# Shaping an antibody Fv against a carrier domain

The target is a carrier domain-containing protein from Eubacteriales.

Target sequence: MSTYSELKIIKATLIDLGIESDKIKESAKVHSDLGLDSSEIIEVVLALKNAFDFDVSLLYKISNDITLGEICQLVNSKGSAK

Starting heavy and light chains, each numbered sequentially: VH: QVQLQESGPGLVKPSETLSLTCTVSGGSVNDKHAFWGWIRQPPGKGLEWIGSITRMRRPLYNPSLKSRVTISVDTSKNQFSLKMNSMTAADTAVYYCARGNPDIDDDDYIYLTMVIYYWGQGTLVTVSS VL: QSALTQPPSVSGAPGQRVAISCTGSSALIDDGGDLHWYQQLPRTAPKLLIYGNDKRRSGVPDRFSGSQSGTSASLVITGLQPEDEADYFCQSSEVSLLEQVFGTGTKVTVL

Structure prediction before any mutation:
């Protein structure tokens, strides 16, 4: 179960990238549902790193069709408050 | 096709701030796939990544330099810049601007690395009194 | 921080094969990792040769090839030519900070 804070950061980033807000939910897959490429996923990772102090290596080599909820869980399970 | 050209002073006094600009032609600093970066090479030595900036203006800096480095983008001039404070003799190097892209690799995984496709010619910056 | 280690120099006669190793920690190179190679001719900027471990940039001769296994990567030059005399650098990302790290560099000398 992801936290509200991580998904809020992801949603803001994806809206800035032009993704429709009604597509942005925990079950959405980054490639097949949202059409994100690697450069766009890097933007999401950097937004999360700026907001939460976590080990980015959890996201360095990720499944090309990871869900937003899974990203949130990785950040939340290994993150440190900053 | 994309061409990069560094500009700025070749001589900087100790403790002063280095300011370099990279002019981009044959492409746009707003290209969605591009990372814009700076790399330096002390004379006779290897390459050191200074930092990069994404199209959404998210900088990444070499941790050893982070406290004194700023990278910025000027969309109206199609340029990006390096500012490095508190220069010392150890900072004498050839400074390269660069364009990279993430590696869009295979069907199963996304890699979060920067492939540097385009390099500027480099400009020698000497730190001397 | 973390280092990508290369031999300082390798040499070969024209027509021979040379190999340049690049080794590092699993944070820089792992099985299935993503490693790139650059050639730097004397007093020039580096240029990309190989990306993604083994893919040649357009225009790079097929006598240049790359491979990766475990925490080690290799650039191989077959049919060595005088114009191949240059410095060669590997590059990867330090995974915890997305930091870009270059190898220590290898000078190739053509005898």

Every structure and binding effect described here is a computed prediction, not a measurement.

## The heavy-chain loops near target D37 and E43

Trial 1. What does heavy H33->E + R55->L + D108->Q do to binding? H33 grazes target D37 and S39, R55 grazes target L17 and E43, and D108 makes a backbone hydrogen bond with target N64.

Result: Predicted binding is essentially unchanged, so the starting design remains the current lead. Heavy L55 gains a backbone hydrogen bond to target E43, perhaps offset by heavy E33 sitting near the like-charged target D37. Heavy Q108 keeps the backbone bond.

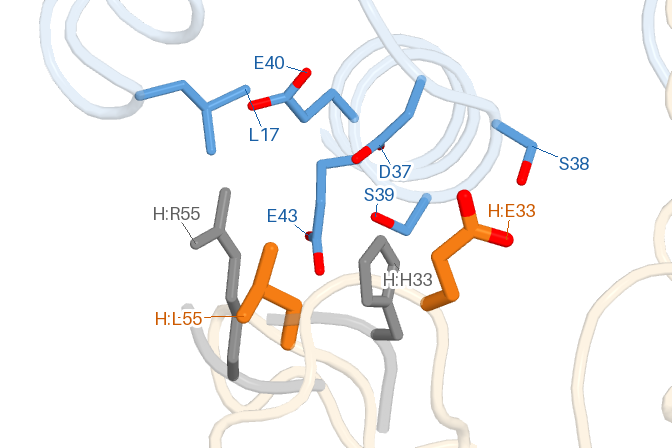
Heavy R55->L and H33->E near target D37, S39 and E43, with old side chains gray, new ones orange and target residues blue. These views use one predicted model apiece and draw its polar contacts as dashes; some don't hold up in repeat predictions, and the text doesn't count them.

Trial 2. Is heavy R58->Y + light D31->G an improvement? Heavy R58 forms a salt bridge with target E43 and rests on target L46; light D31 skims target K61.

Result: No, it is predicted to be roughly equal, and is not kept. Heavy Y58 lies against target L46, A47 and N50, so broader packing may compensate for the lost salt bridge.

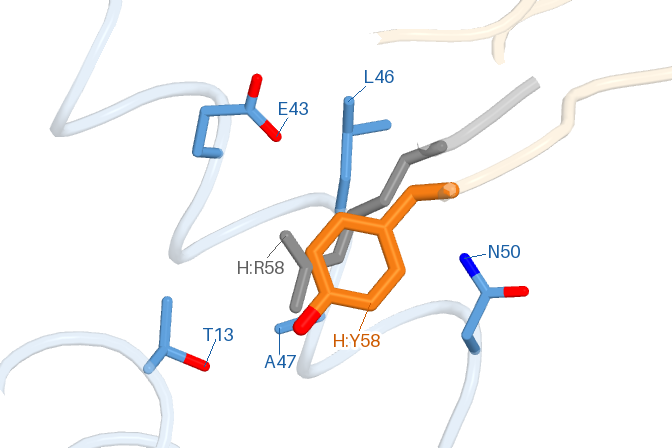
Heavy R58->Y beside target E43, L46, A47 and N50.

Trial 3. Does heavy R55->L + I104->H + D106->S + Y111->E improve, impair or maintain binding? Y111 packs against target K61, while R55, I104 and D106 only brush the target.

Result: It likely maintains binding, and the current lead stays. Heavy E111 forms a salt bridge with target K61, and heavy H104 a hydrogen bond with target S38. Such polar pairs may gain little over contact with water.

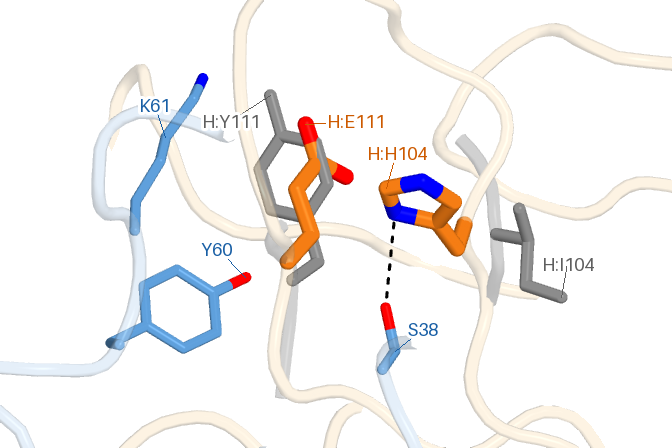
Heavy Y111->E and I104->H with target S38, Y60 and K61.

Trial 4. Where does heavy D103->S + D107->N + light S93->A land relative to the current lead? Heavy D103 grazes target S38, heavy D107 makes a backbone hydrogen bond to target N64, and light S93 has no stable contact.

Result: On par in the prediction, and not kept. None of the new residues engages the target steadily, suggesting that the lost bond contributes little here.

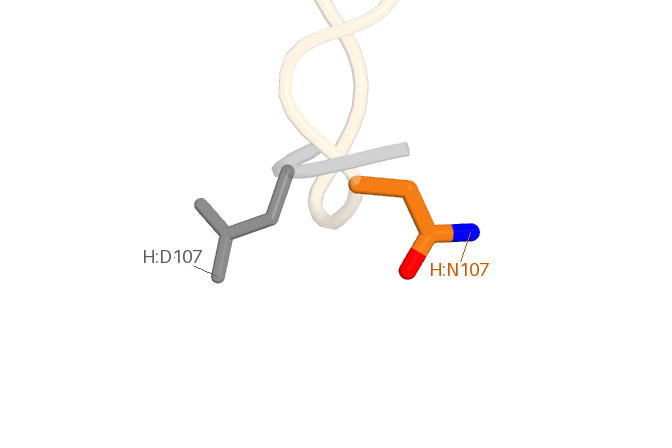
Heavy D107->N, with the old binder overlaid on the new pose and no target residue near enough to draw.

Trial 5. What consequence does heavy R55->L + R58->K + Y109->R + light L97->F have? Heavy R58 holds target E43 and L46, and heavy Y109 lies on target K61 and S63. Heavy R55 and light L97 make only glancing contacts.

Result: Predicted binding becomes weaker, and the changes are dropped. No reliable pose emerges, so contacts cannot explain the loss. Heavy R55->L is an unlikely sole cause, being tolerated in trials 1 and 3.

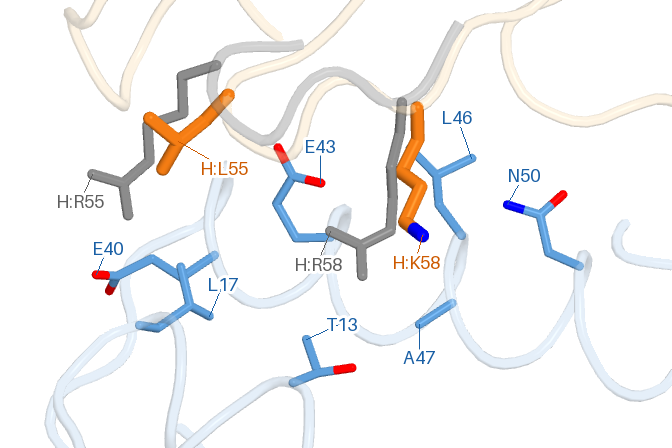
Heavy R58->K and R55->L near target L17, E43 and L46.

## Around target Y60 and the neighboring helices

Trial 6. What does heavy P59->T + L112->F + light G33->L do to binding? Heavy L112 packs against target I42 and Y60 and shares a backbone hydrogen bond with the latter. The other two make no lasting contact.

Result: It enhances predicted binding, and all three changes enter the current lead. Heavy F112 reaches target I42, V45, V56, L59 and Y60, while light L33 also covers target Y60. Fuller burial of this hydrophobic patch probably helps, though no change is tested alone.

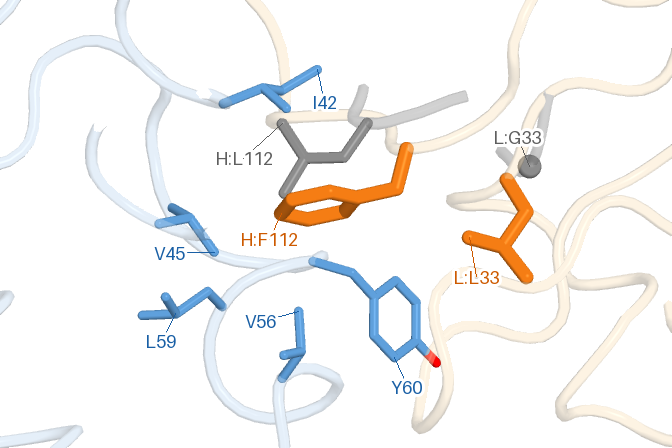
Heavy L112->F and light G33->L with target I42, V45, V56, L59 and Y60.

Trial 7. Is heavy D107->E + Y109->L an improvement? D107 now only skims target N64, and Y109 rests on target K61 and I62.

Result: No, the prediction is roughly equal, and the current lead stands. Heavy E107 has no steady contact and heavy L109 just brushes target I62, so the tyrosine's packing seems dispensable.

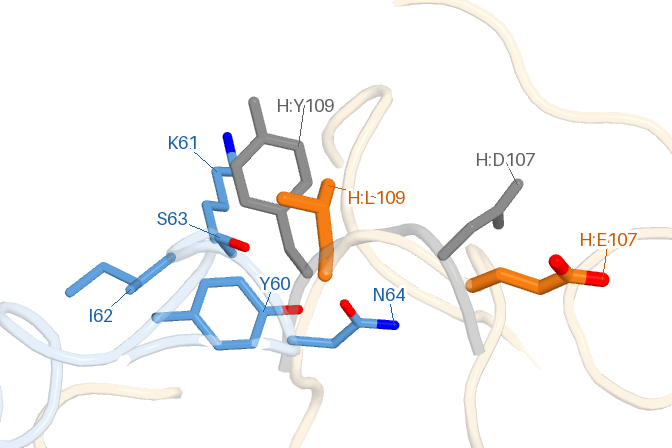
Heavy Y109->L and D107->E beside target K61, I62 and N64.

Trial 8. Does heavy L60->F + I104->L improve, impair or maintain binding? L60 packs against target L46, and I104 against target S38.

Result: It likely maintains binding, and is not adopted. Both contacts become glancing, which suggests that neither position depends on close hydrophobic packing.

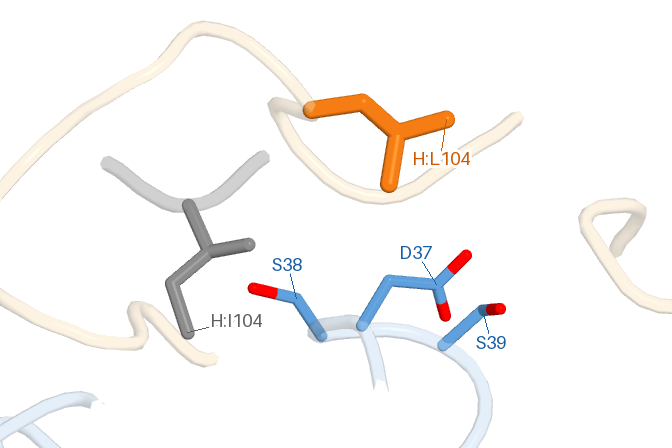
Heavy I104->L near target D37, S38 and S39, with the old binder overlaid on the new pose.

Trial 9. Where does heavy D108->N + Y109->P land? D108 pairs its backbone with that of target N64, and Y109 lies on target K61 and I62.

Result: On par in the prediction, so the current lead stays. The pose shifts and those contacts disappear, possibly because proline constrains the loop. New hydrogen bonds, from heavy R58 to target T13 and heavy T59 to target N50, may compensate.

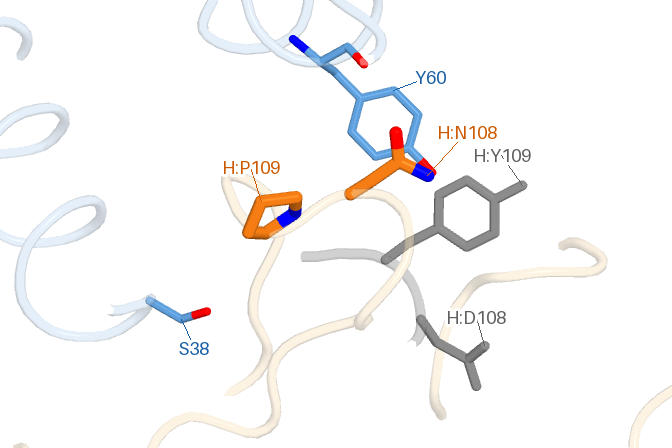
Heavy Y109->P and D108->N with target S38 and Y60, the old binder overlaid on the new pose.

Trial 10. What consequence does heavy M56->L + Y111->I have? M56 packs against target T13, D16, L17 and E43, with a backbone hydrogen bond to the last. Y111 now only grazes target I42.

Result: Predicted binding becomes stronger, and both changes are carried forward. Heavy L56 keeps every contact except target T13, and heavy I111 skims target S38 and I42. Heavy R55 gains a backbone hydrogen bond to target E43, but the contacts do not clearly explain the gain.

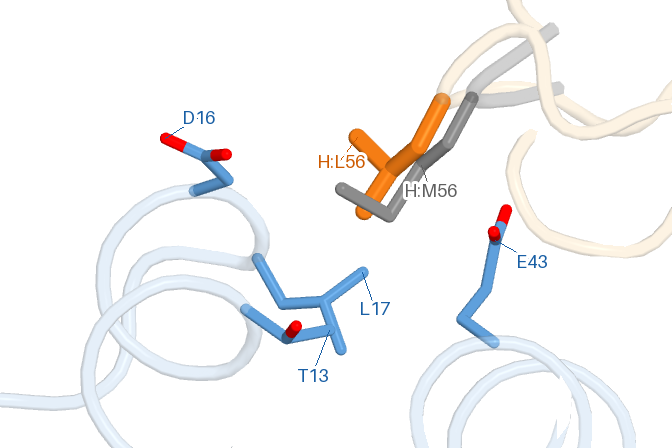
Heavy M56->L against target T13, D16, L17 and E43.

Trial 11. What does light D30->V + L33->I do to binding? D30 makes a hydrogen bond to target Y60 and a salt bridge with target K61; L33 packs against target Y60.

Result: It leaves predicted binding about the same, and is set aside. Light V30 loses both polar contacts, while light I33 still covers target Y60. That hydrophobic cover may matter more than the charge pair.

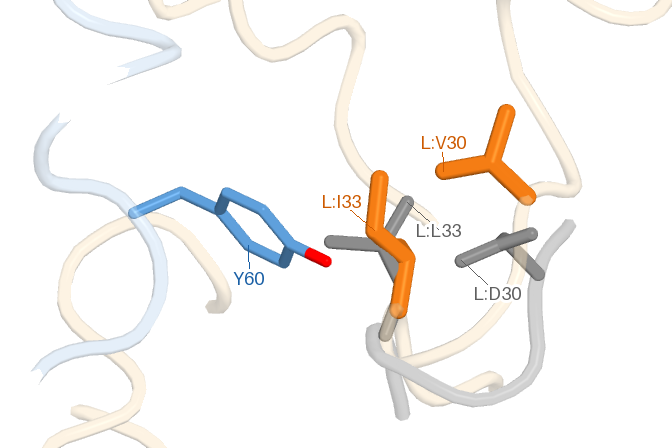
Light D30->V and L33->I near target Y60, with the old binder overlaid on the new pose.

## CDR-H3 along target S38 to I42

Trial 12. Is heavy P102->F + light E99->A an improvement? Heavy P102 sits on target S38 and S39, and light E99 has no stable contact.

Result: Yes, a predicted improvement, and both changes join the current lead. Heavy F102 packs against target S38 and I42 and makes a backbone hydrogen bond to target S39. Heavy D103 now bonds to the backbone of target S38, despite nearing the like-charged target D37. Replacing proline frees a backbone NH and adds a ring, plausibly improving the fit, though the light change may contribute.

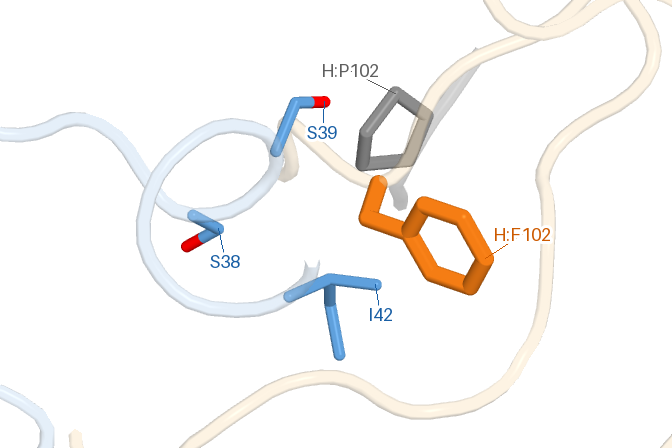
Heavy P102->F against target S38, S39 and I42.

Trial 13. Does heavy Y109->L + I110->Y + light L33->P improve, impair or maintain binding? Heavy Y109 touches target K61. Heavy I110 packs against target I41 and pairs backbones with target I62, and light L33 covers target Y60.

Result: It likely impairs binding, and is discarded. Heavy L109 takes over the contacts with target I41 and I62, while heavy Y110 turns to target K61, as if the loop has slipped by one residue. Heavy F102 loses its bond to target S39, though light P33 still touches target Y60. Heavy Y109->L is tolerated in trial 7, so suspicion falls on the other changes.

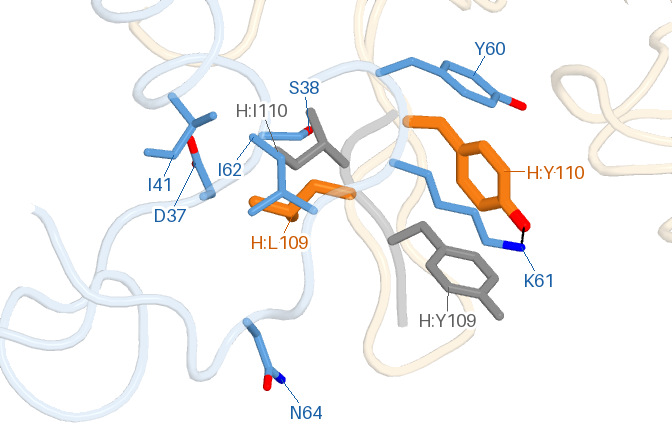
Heavy Y109->L and I110->Y with target I41, K61 and I62.

Trial 14. Where does heavy D103->Y + D106->S + F112->I + light G32->L land? Heavy D103 hydrogen-bonds to target S38 and S39, and heavy F112 packs against target I42, V56 and L59. Heavy D106 and light G32 make little or no contact.

Result: Below the current lead in the prediction, so it is not kept. Heavy Y103 loses the hydrogen bonds, and heavy I112 reaches only target I42 and V45. Either loss could outweigh the new packing of light L32 against target K61.

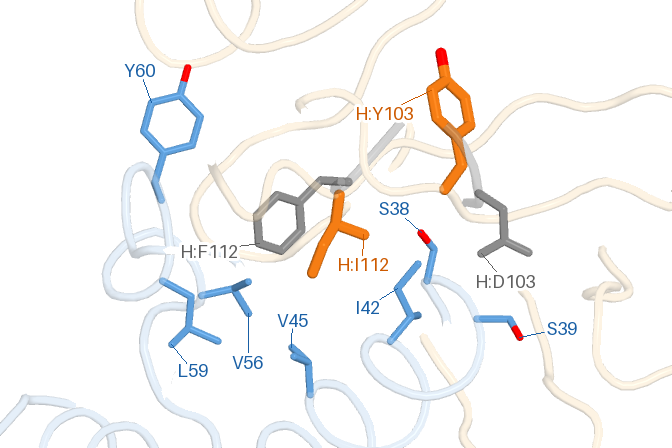
Heavy F112->I and D103->Y with target S38, S39, I42, V45, V56 and L59.

## CDR-H2 at target L46 and CDR-H3 at target N64

Trial 15. What consequence does heavy R58->I + I110->F have? R58 lies on target L46 and A47, while I110 packs against target I41 and pairs backbones with target I62.

Result: Predicted binding becomes weaker, and the current lead stands. Heavy I58 keeps its predecessor's packing. Heavy F110 touches target I41 and N64 but loses the backbone pairing. As in trial 13, a ring here may be too bulky, although neither trial isolates it.

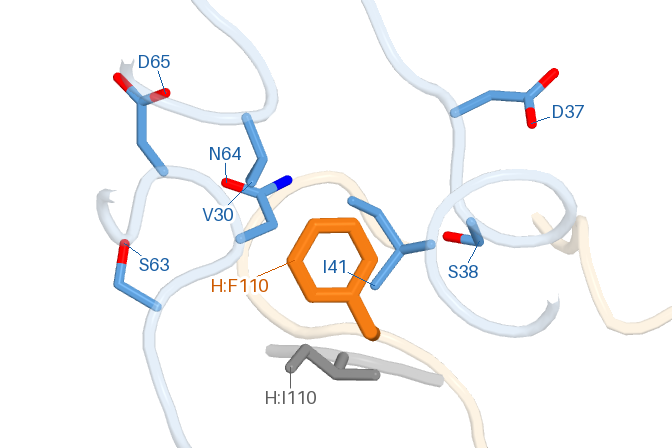
Heavy I110->F among target S38, I41, S63 and N64.

Trial 16. What does heavy R55->H + L60->D + D108->N + light R57->P do to binding? Heavy R55 and D108 make backbone hydrogen bonds to target E43 and N64, respectively. Heavy L60 rests on target L46, and light R57 has no steady contact.

Result: It enhances predicted binding, and all four changes are kept. Heavy D60 still touches target L46 and adds a salt bridge with target K49. Heavy N108 keeps its backbone bond, while heavy H55 only grazes the target. The new charge pair is a plausible cause, but is not tested alone.

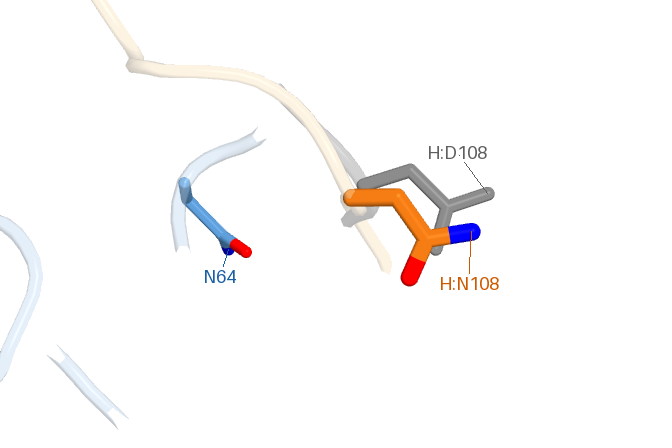
Heavy D108->N beside target N64.

## What this target wants from a binder

The best design combines the changes from trials 6, 10, 12 and 16. It is predicted to bind far better than the start, with a confidently modelled interface.

Final sequences: VH: QVQLQESGPGLVKPSETLSLTCTVSGGSVNDKHAFWGWIRQPPGKGLEWIGSITHLRRTDYNPSLKSRVTISVDTSKNQFSLKMNSMTAADTAVYYCARGNFDIDDDNYIIFTMVIYYWGQGTLVTVSS VL: QSALTQPPSVSGAPGQRVAISCTGSSALIDDGLDLHWYQQLPRTAPKLLIYGNDKRPSGVPDRFSGSQSGTSASLVITGLQPEDEADYFCQSSEVSLLAQVFGTGTKVTVL

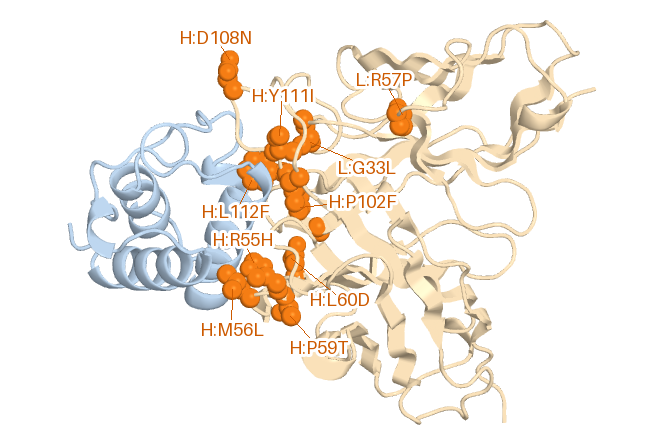
The whole final complex, with the target pale blue, the binder pale orange and side chains that differ from the start as orange spheres.

The predictions favor hydrophobic cover of target I42, V56, L59 and Y60, supplied by phenylalanines at heavy 102 and 112 and an aliphatic residue at light 33. They also favor leucine at heavy 56 against target D16, L17 and E43, and isoleucine at heavy 110, packing against target I41 with its backbone paired to target I62.

Among polar contacts, the best design has aspartate at heavy 103 bonding to target S39, and aspartate at heavy 60 facing target K49. Not every salt bridge counts: those with target K61 come and go with little predicted effect.

The predictions argue against an aromatic ring at heavy 110, and against shrinking heavy F112 while removing the hydrogen bonds of heavy D103. Since every trial combines changes, these preferences remain inferences.